Client: The target is LptC, the periplasmic protein of the LPS export ABC transporter: MFKFFFKLTLLLFLTTGSYLAYLSTNQLEIETSLDSSEKIYSLKNAEFFGSDPDGKLTYKVFSKKAKTESGNSQIILEQVELKYYSDELNDWKISSEKGEMYDDANLLVLSGNVVIKNSSTLRPSLIETEYIEINPNKMTIATNKEVTITLNNNTIEAVGFNATLEKNQIKFRTRNAPISVD

My starting binder is this nanobody: QVQLQESGGGLVQPGGSLRLSCAASGFTFDDYPMNWVRQAPGEGREWVSSISPAGSTTYYADSVKGRFTIARDNVKNTLYLLMDSLKSDDTAVYYCARSNILPRRSISGVLSWGQGTQVTVSS

Computed backbone of the complex, before any changes:
């Protein structure tokens, strides 16, 4: 009956109201303990929404399973997909096997076969790594691990990667060779 | 075995600056979020700042925001706290702390602690 309700539970990933609504929905599925132990809440086929200050949808996070504990701002995700809905980023999709979402930090941490793909068929861009940190509102991504970057059929391999996602392109820096900053 | 070794504390006048360092060994440093926590005389421990494993995201307690800067060097396995505009209320022992959860807004869930370094702000 309320499967649509669970899929609609979080409208804004980065707002306090969305987090509280998410926790209330999950309690319909979980027994409440009376002790001081943390309670585990889970949701299947979860969707989390990010909005700008005017309430316009900017991104959506989908996961097959989401778990959290009472009093914890961290949400643990399995089988994650991030999509942007802004004109600047609507062709970008990011996926992974695991994720951690921090709503008051503007931080999404993805791990396990992380794939960042521009969905444009004209100029495909692909970034692959095992670990990435994303600030969805700043449209920035970072990793300290190995990364494979494929742009216009050219492939770059590096360790360490910082980037900003833009419409139909990506601005990035890598750490392929030591560049002295002293 | 995990080791966290702080340095850079000392005596400084109000309005002064200090840089704290924490050398890390015995674990894969860049797999973990890192934290600074302080303990004033006669007080409980207070979370100060946290930084994500790749260094992209930082958090600060309201009492230090705008004055302190957390940073990490994942090549040198070193955590830093740059402290500017120091006040007498900043007097404390400062601890380097490893955690597995970010953001860290409390001291619960810390996996490893350093020995601490004393910072004293006095005229």
């Amino acid at each position: 009956m309320f499967k649509f309700f669970f899929k609609l539970t979080l409208l804004l990933f980065l707002t306090t109201g969305s987090y509280l609504a998410y926790l209330s929905t999950n309690q319909l599925e979980i027994e409440t303990s009376l002790d001081s132990s943390e309670k585990i809440y889970s949701l299947k086929n979860a969707e989390f929404f990010g909005s700008d200050p005017d309430g316009k949808l900017t991104y959506k996070v989908f996961s097959k399973k989401a778990k959290t504990e009472s009093g914890n701002s961290q949400i643990i995700l399995e089988q994650v997909e991030l999509k942007y809905y802004s004109d600047e980023l609507n062709d970008w999709k990011i996926s992974s096997e695991k994720g951690e979402m921090y709503d008051d930090a503007n931080l999404l941490v993805l791990s396990g076969n992380v794939v960042i793909k521009n969905s444009s068929t004209l100029r495909p861009s692909l970034i692959e790594t095992e670990y990435i940190e994303i600030n969805p509102n700043k449209m920035t991504i970072a990793t300290n691990k190995e990364v494979t970057i494929t742009l216009n059929n050219n492939t770059i391999e590096a360790v360490g990667f910082n980037a900003t996602l833009e419409k139909n392109q990506i601005k990035f820096r890598t750490r392929n060779a030591p560049i002295s900053v002293d | 075995q995990v080791q966290l070794q702080e340095s850079g504390g000392g005596l400084v006048q109000p309005g002064g600056s200090l840089r704290l360092s924490c050398a890390a060994s015995g674990f894969t440093f860049d797999d973990y979020p890192m934290n600074w926590v302080r303990q004033a005389p006669g007080e409980g421990r207070e979370w100060v700042s946290s930084i994500s494993p790749a260094g992209s995201t930082t958090y600060y307690a309201d009492s230090v925001k705008g004055r302190f800067t957390i940073a990490r060097d994942n090549v040198k396995n070193t955590l830093y706290l740059l402290m500017d505009s120091l006040k007498s209320d900043d007097t404390a022992v400062y601890y380097c702390a490893r955690s597995n959860i970010l953001p860290r807004r409390s001291i619960s869930g810390v996996l490893s602690w350093g020995q601490g370094t004393q910072v004293t702000v006095s005229s």

Where does it sit?

Consultant: Against a patch of target strands and loops. Numbering runs sequentially along each chain, without an antibody scheme. In CDR1, D30 and D31 form salt bridges with target K145. CDR2 hydrogen-bonds to target E133 and rests against target L107 and Y131, while CDR3 reaches target Q74 and Y102. All structures here are models, and the binding effects are predicted from them, not measured.

Client: The first step is A54K/R105N. Binder A54 lies against target E133, T143 and N144, with a backbone hydrogen bond to E133; binder R105 has no stable partner. What happens to predicted affinity?

Consultant: It falls, so the starting design stays. The variant cannot be placed reliably on the target. Lysine may be too long for the snug space around alanine, though the two changes cannot be separated.

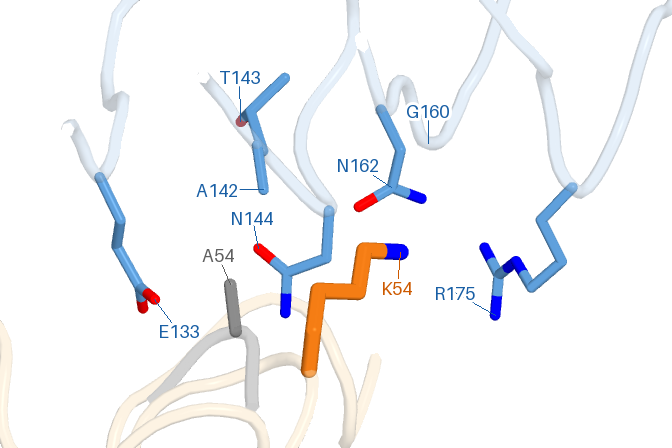
Binder A54K near target E133, T143 and N144, with the old side chain gray, the new one orange and target residues blue. Dashes in these pictures mark polar contacts in a single prediction; the text goes by what most predictions agree on, which may be fewer bonds.

Client: Binder P53 touches target Y131, and binder L102 touches target Y102. Can P53Y/L102Q be regarded as beneficial?

Consultant: No, it is predicted to be detrimental and is dropped. No dependable binding arrangement emerges. Losing proline could loosen CDR2, and polar glutamine may suit an aromatic neighbor less well than leucine does.

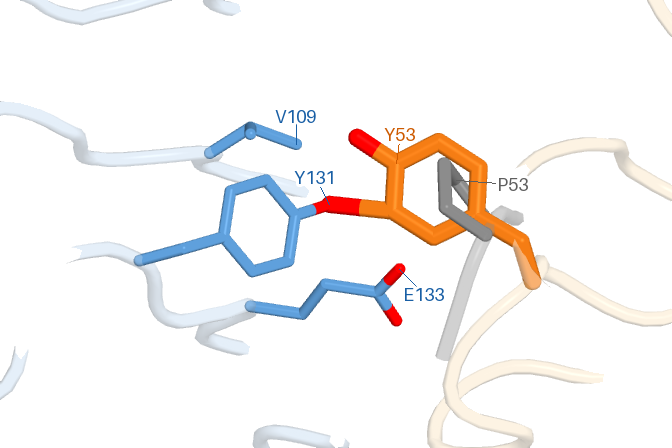
Binder P53Y with target V109, Y131 and E133.

Client: How would L102V alone, at that same contact with target Y102, alter engagement?

Consultant: It weakens predicted engagement, so leucine stays. The binder's placement is again uncertain. Valine is hydrophobic too, but shorter and branched nearer the backbone, which suggests that this position needs leucine's reach or shape.

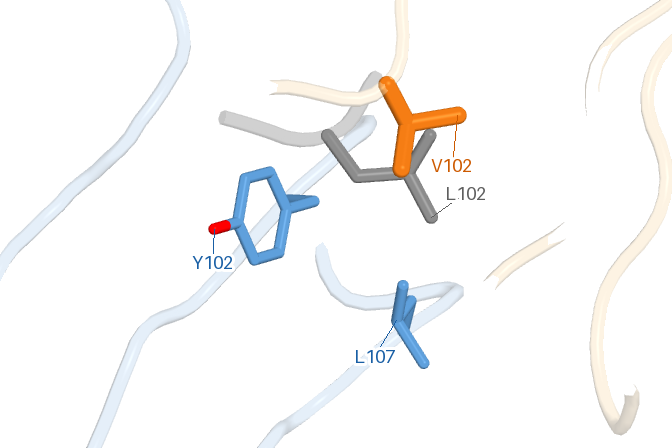
Binder L102V beside target Y102 and L107.

Client: Binder I101 rests against target Q74. After I101R, does the nanobody bind more or less avidly?

Consultant: More avidly, by prediction, making this the best design so far. R101 lies against target I76 and E100. Its long carbon stem probably suits the isoleucine while its positive tip complements the glutamate, although no salt bridge appears in this model.

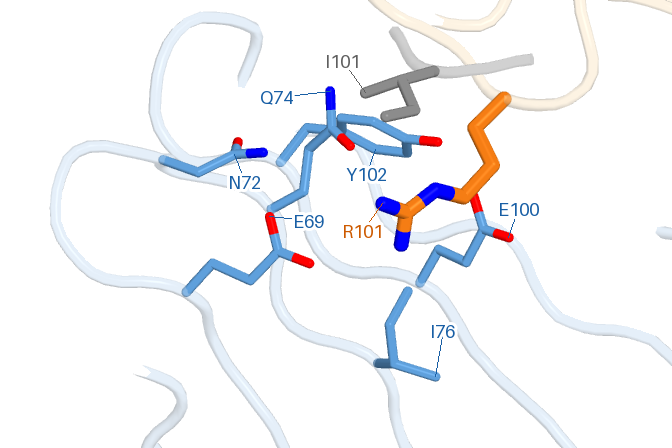
Binder I101R among target Q74, I76, E100 and Y102.

Client: Binder S56 sits against target E133 and hydrogen-bonds to it through both backbone and side chain. Is S56T predicted to be the better binder?

Consultant: No, far worse, and serine is retained. The complex has no trustworthy geometry. Threonine keeps the hydroxyl, so the likely trouble is its extra methyl crowding the site or distorting the turn.

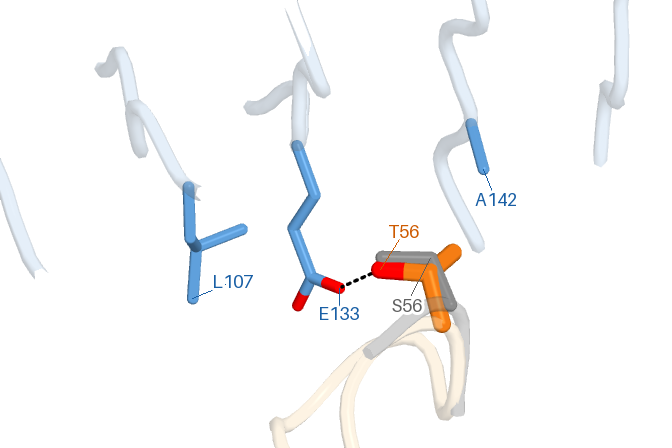
Binder S56T with target L107, E133 and A142.

Client: Binder S52 also hydrogen-bonds to target E133, which binder G55 only grazes. Would S52T/G55A be worth keeping?

Consultant: Yes, predicted binding improves, and both join I101R. T52 keeps the hydrogen bond and now also presses against target E133. A55 remains peripheral, and binder R101 loses contact with target I76. A closer fit around the glutamate may explain the gain, but neither change can take sole credit.

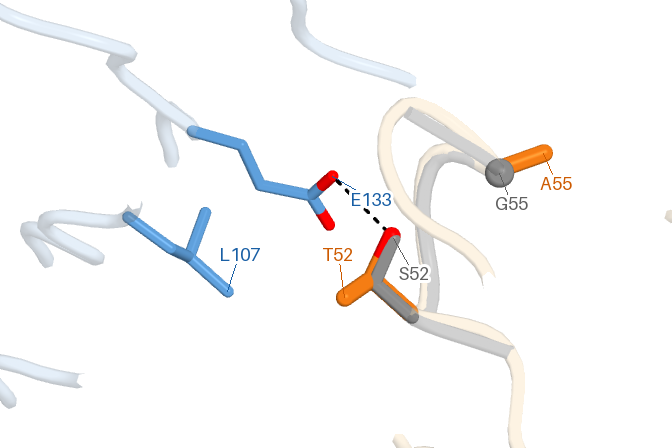
Binder S52T/G55A near target L107 and E133.

Client: Binder D30 hydrogen-bonds to target N144 and pairs with target K145. Binder Y59 hydrogen-bonds to target D103, and R101 now just brushes target Q74, E100 and Y102. What does D30F/Y59R/R101G do to predicted affinity?

Consultant: It falls sharply, so none is kept. The binder shifts. F30 lies against target N144 and K145, keeping the backbone hydrogen bond but losing the side-chain one and the salt bridge, while G101 makes little contact. Binder R59 and R105 form salt bridges with target D104, and binder P53 gains a backbone hydrogen bond to target N144. These additions apparently cannot offset the losses.

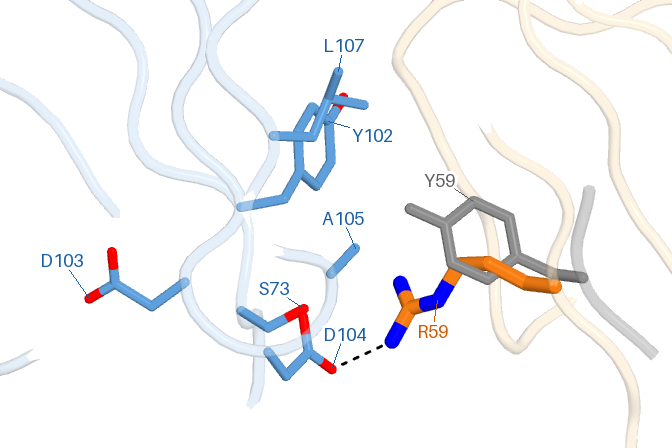
Binder Y59R near target Y102, D103 and D104.

Client: Is S56D/R104Y beneficial? Binder S56 has those hydrogen bonds to target E133, while R104 skims target N72, S73 and Q74.

Consultant: No, it is predicted to be strongly detrimental and is discarded. D56 touches target A142 but puts a negative charge beside target E133. Y104 hydrogen-bonds to target D103, while binder Y59 loses its own bond there. Replacing hydrogen bonds with repulsion at the glutamate is the likeliest cost.

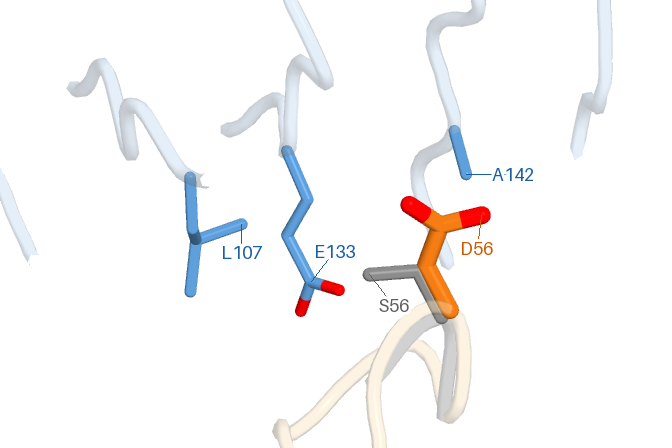
Binder S56D with target L107, E133 and A142.

Client: Binder D31 forms a salt bridge with target K145. A55 has only slight contact with target E133, as R104 does with target N72 through Q74. How would D31Y/A55R/R104H affect engagement?

Consultant: Modelled engagement weakens, and the best design so far stands. Y31 leans on target K145 without the charge pairing, and binder D30 loses a hydrogen bond to target N144. R55 hardly reaches target E133 despite its opposite charge, and H104 has no lasting contact. The CDR1 losses seem to go uncompensated.

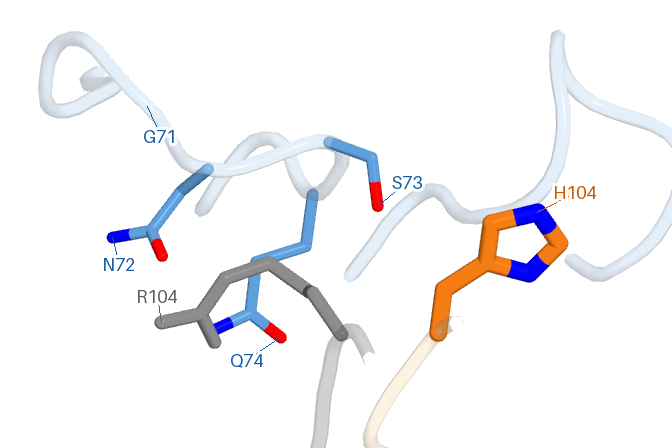
Binder R104H near target G71, N72, S73 and Q74.

Client: Binder T57 rests on target L107, and S106 has no regular partner. After T57V/S106R, is binding more or less avid?

Consultant: Less avid, the prediction says, so the pair is set aside. V57 still meets target L107, and R106 only grazes target G71. These contacts do not explain the decline.

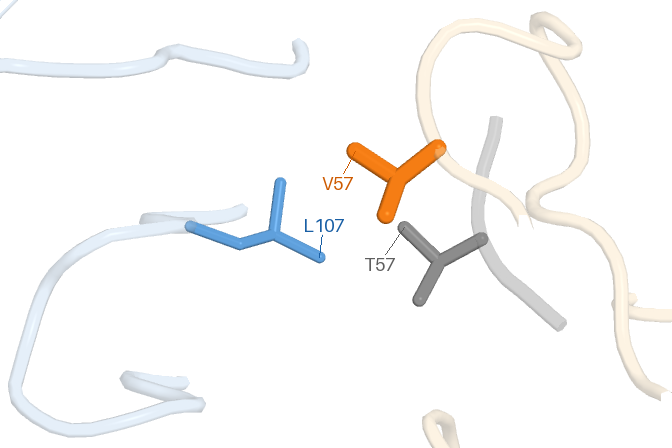
Binder T57V, from the paired change, beside target L107.

Client: Is T57V by itself, at that contact with target L107, predicted to give a better binder?

Consultant: No, it is predicted worse than the best design so far, so threonine stays. The contact persists with valine, which has a similar shape but a methyl in place of the hydroxyl. That hydroxyl may help with solvation or loop shape, though no target contact shows why.

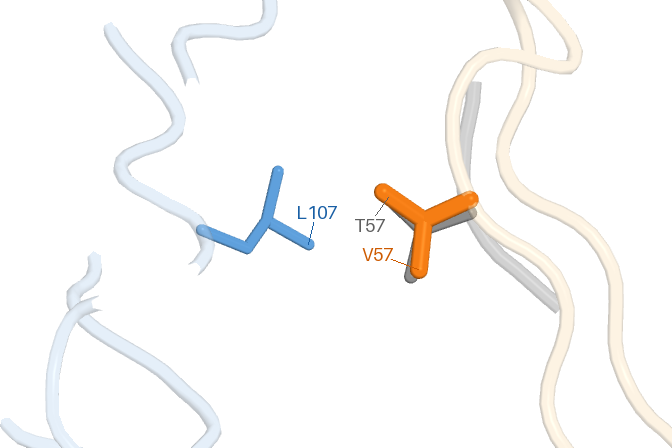
Binder T57V alone beside target L107.

Client: Would D31Q be worth adopting, in place of the aspartate that pairs with target K145?

Consultant: No, predicted binding declines steeply. Q31 scarcely reaches the lysine, and binder D30 again loses a hydrogen bond to target N144. Glutamine is polar but neutral and longer, so this single change suggests that a short acidic side chain both holds the lysine and steadies its neighbor.

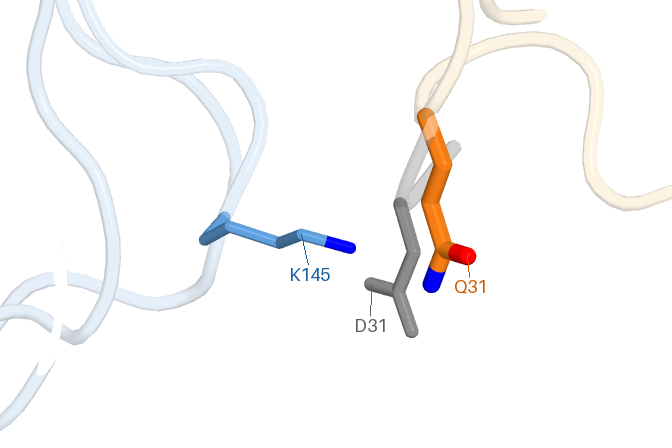
Binder D31Q beside target K145.

Client: Describe the effect of D30N/A55H on predicted affinity. Binder D30 engages target N144 and K145, while A55 is at the fringe of target E133.

Consultant: Predicted affinity drops, and neither is carried forward. N30 retains only the backbone hydrogen bond to target N144. H55 hydrogen-bonds to target R175 and binder P53 gains a backbone bond to target N144, but binder Y59 loses its bond to target D103. Removing the charge near the lysine may outweigh the gains.

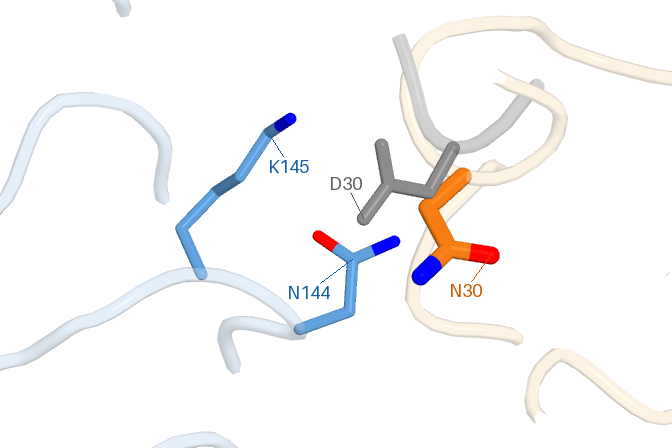
Binder D30N with target N144 and K145.

Client: Can D30Q/T52N be considered beneficial? It replaces that same aspartate by target N144 and K145, along with the threonine bonded to target E133.

Consultant: No, it is predicted to be very detrimental and is rejected. There is no reliable placement from which to read contacts. Plausibly it disturbs the CDR1 and CDR2 anchors together, but each change's share is unknown.

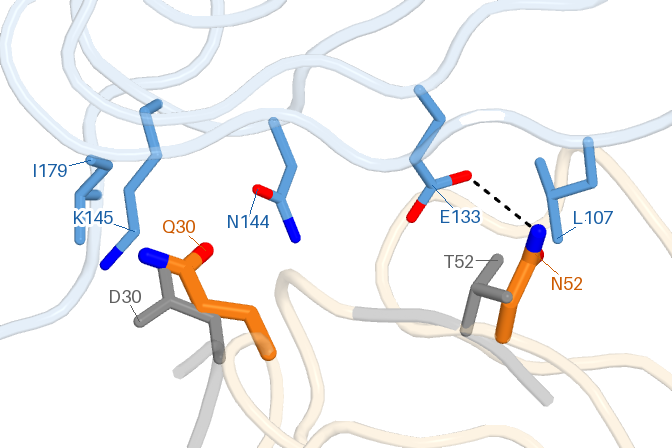
Binder D30Q/T52N with target E133, N144 and K145.

Client: Binder N100 lightly touches target E100, while binder P103 and S106 have no consistent contacts. How would N100R/P103L/S106R change engagement?

Consultant: It strengthens predicted engagement, and all three enter the best design so far. R106 settles against target G71 and hydrogen-bonds to its backbone. R100 and L103 have no stable partners, yet binder R101 now lies against target I76 and E100, forming a salt bridge with the latter. Binder Y59 loses its hydrogen bond to target D103. The changes may reposition CDR3; since S106R also appears in an unfavorable pair, its independent value is unclear.

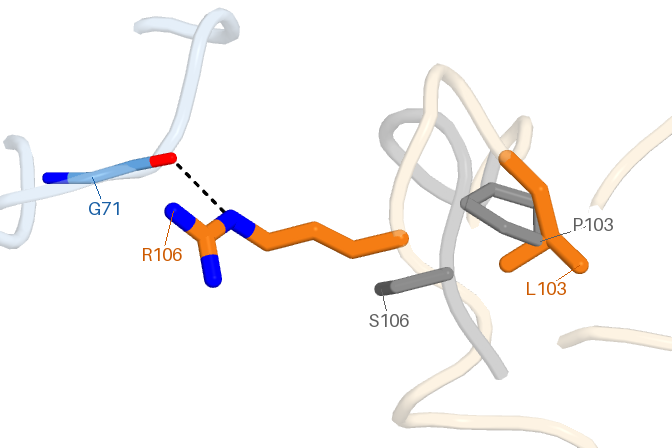
Binder S106R/P103L with target G71.

Client: A55G/R101G replaces the alanine brushing target E133 and N176 and the arginine engaging target I76 and E100. Is binding more or less avid afterward?

Consultant: Less avid, as modelled, so neither is adopted. G55 only skims target E133, and G101 only skims target Y102. Binder L102 loses its backbone hydrogen bond to that tyrosine, though binder D30 regains close contact with target N144. Glycine removes the salt bridge and probably leaves CDR3 more flexible.

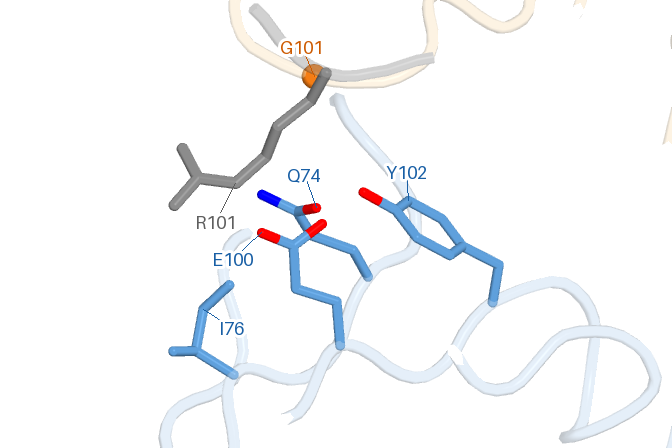
Binder R101G among target Q74, I76, E100 and Y102.

Client: Which design comes out best overall?

Consultant: The one carrying S52T/G55A/N100R/I101R/P103L/S106R. It has a confidently modelled interface and is predicted to bind far better than the start: QVQLQESGGGLVQPGGSLRLSCAASGFTFDDYPMNWVRQAPGEGREWVSSITPAASTTYYADSVKGRFTIARDNVKNTLYLLMDSLKSDDTAVYYCARSRRLLRRRISGVLSWGQGTQVTVSS

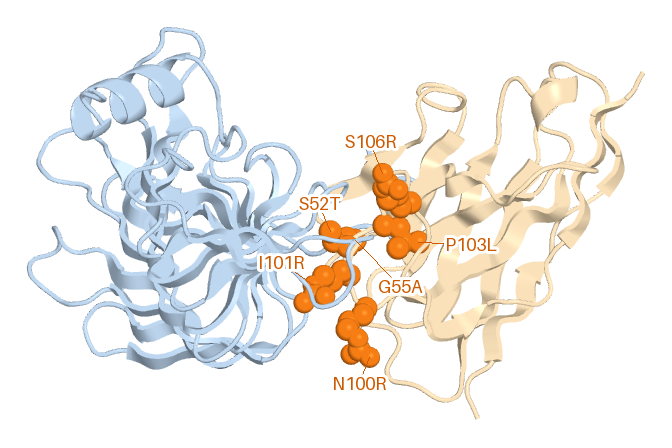
The whole final complex, with the target pale blue, the binder pale orange and side chains that differ from the start as orange spheres.

Client: So what does this target want from a binder?

Consultant: The predictions favor a compact CDR2 that surrounds target E133 with hydrogen bonds from binder T52, S56 and the backbone of A54. Position 56 seems to need a small hydroxyl-bearing side chain, since even threonine fares badly. Binder P53 covers target Y131, and threonine is preferred to valine at position 57, against target L107.

In CDR1, they favor aspartates near target N144 and K145. The evidence is clearest for D31 and its salt bridge; D30 is never changed alone and keeps only its backbone bond in the final model.

In CDR3, they favor a long, positive R101 against target I76 and E100, and a hydrophobic L102 against target Y102. R106, introduced alongside R100 and L103, reaches target G71. The binder's framework also contributes contacts, with A71 and L82 against target I179 and D73 against target P178, though these positions are untested.

The predictions argue against crowding binder positions 54 and 56, putting negative charge beside target E133, neutralizing the CDR1 aspartates, or shortening binder residues 101 and 102. New contacts elsewhere do not rescue the variants that give up these anchors.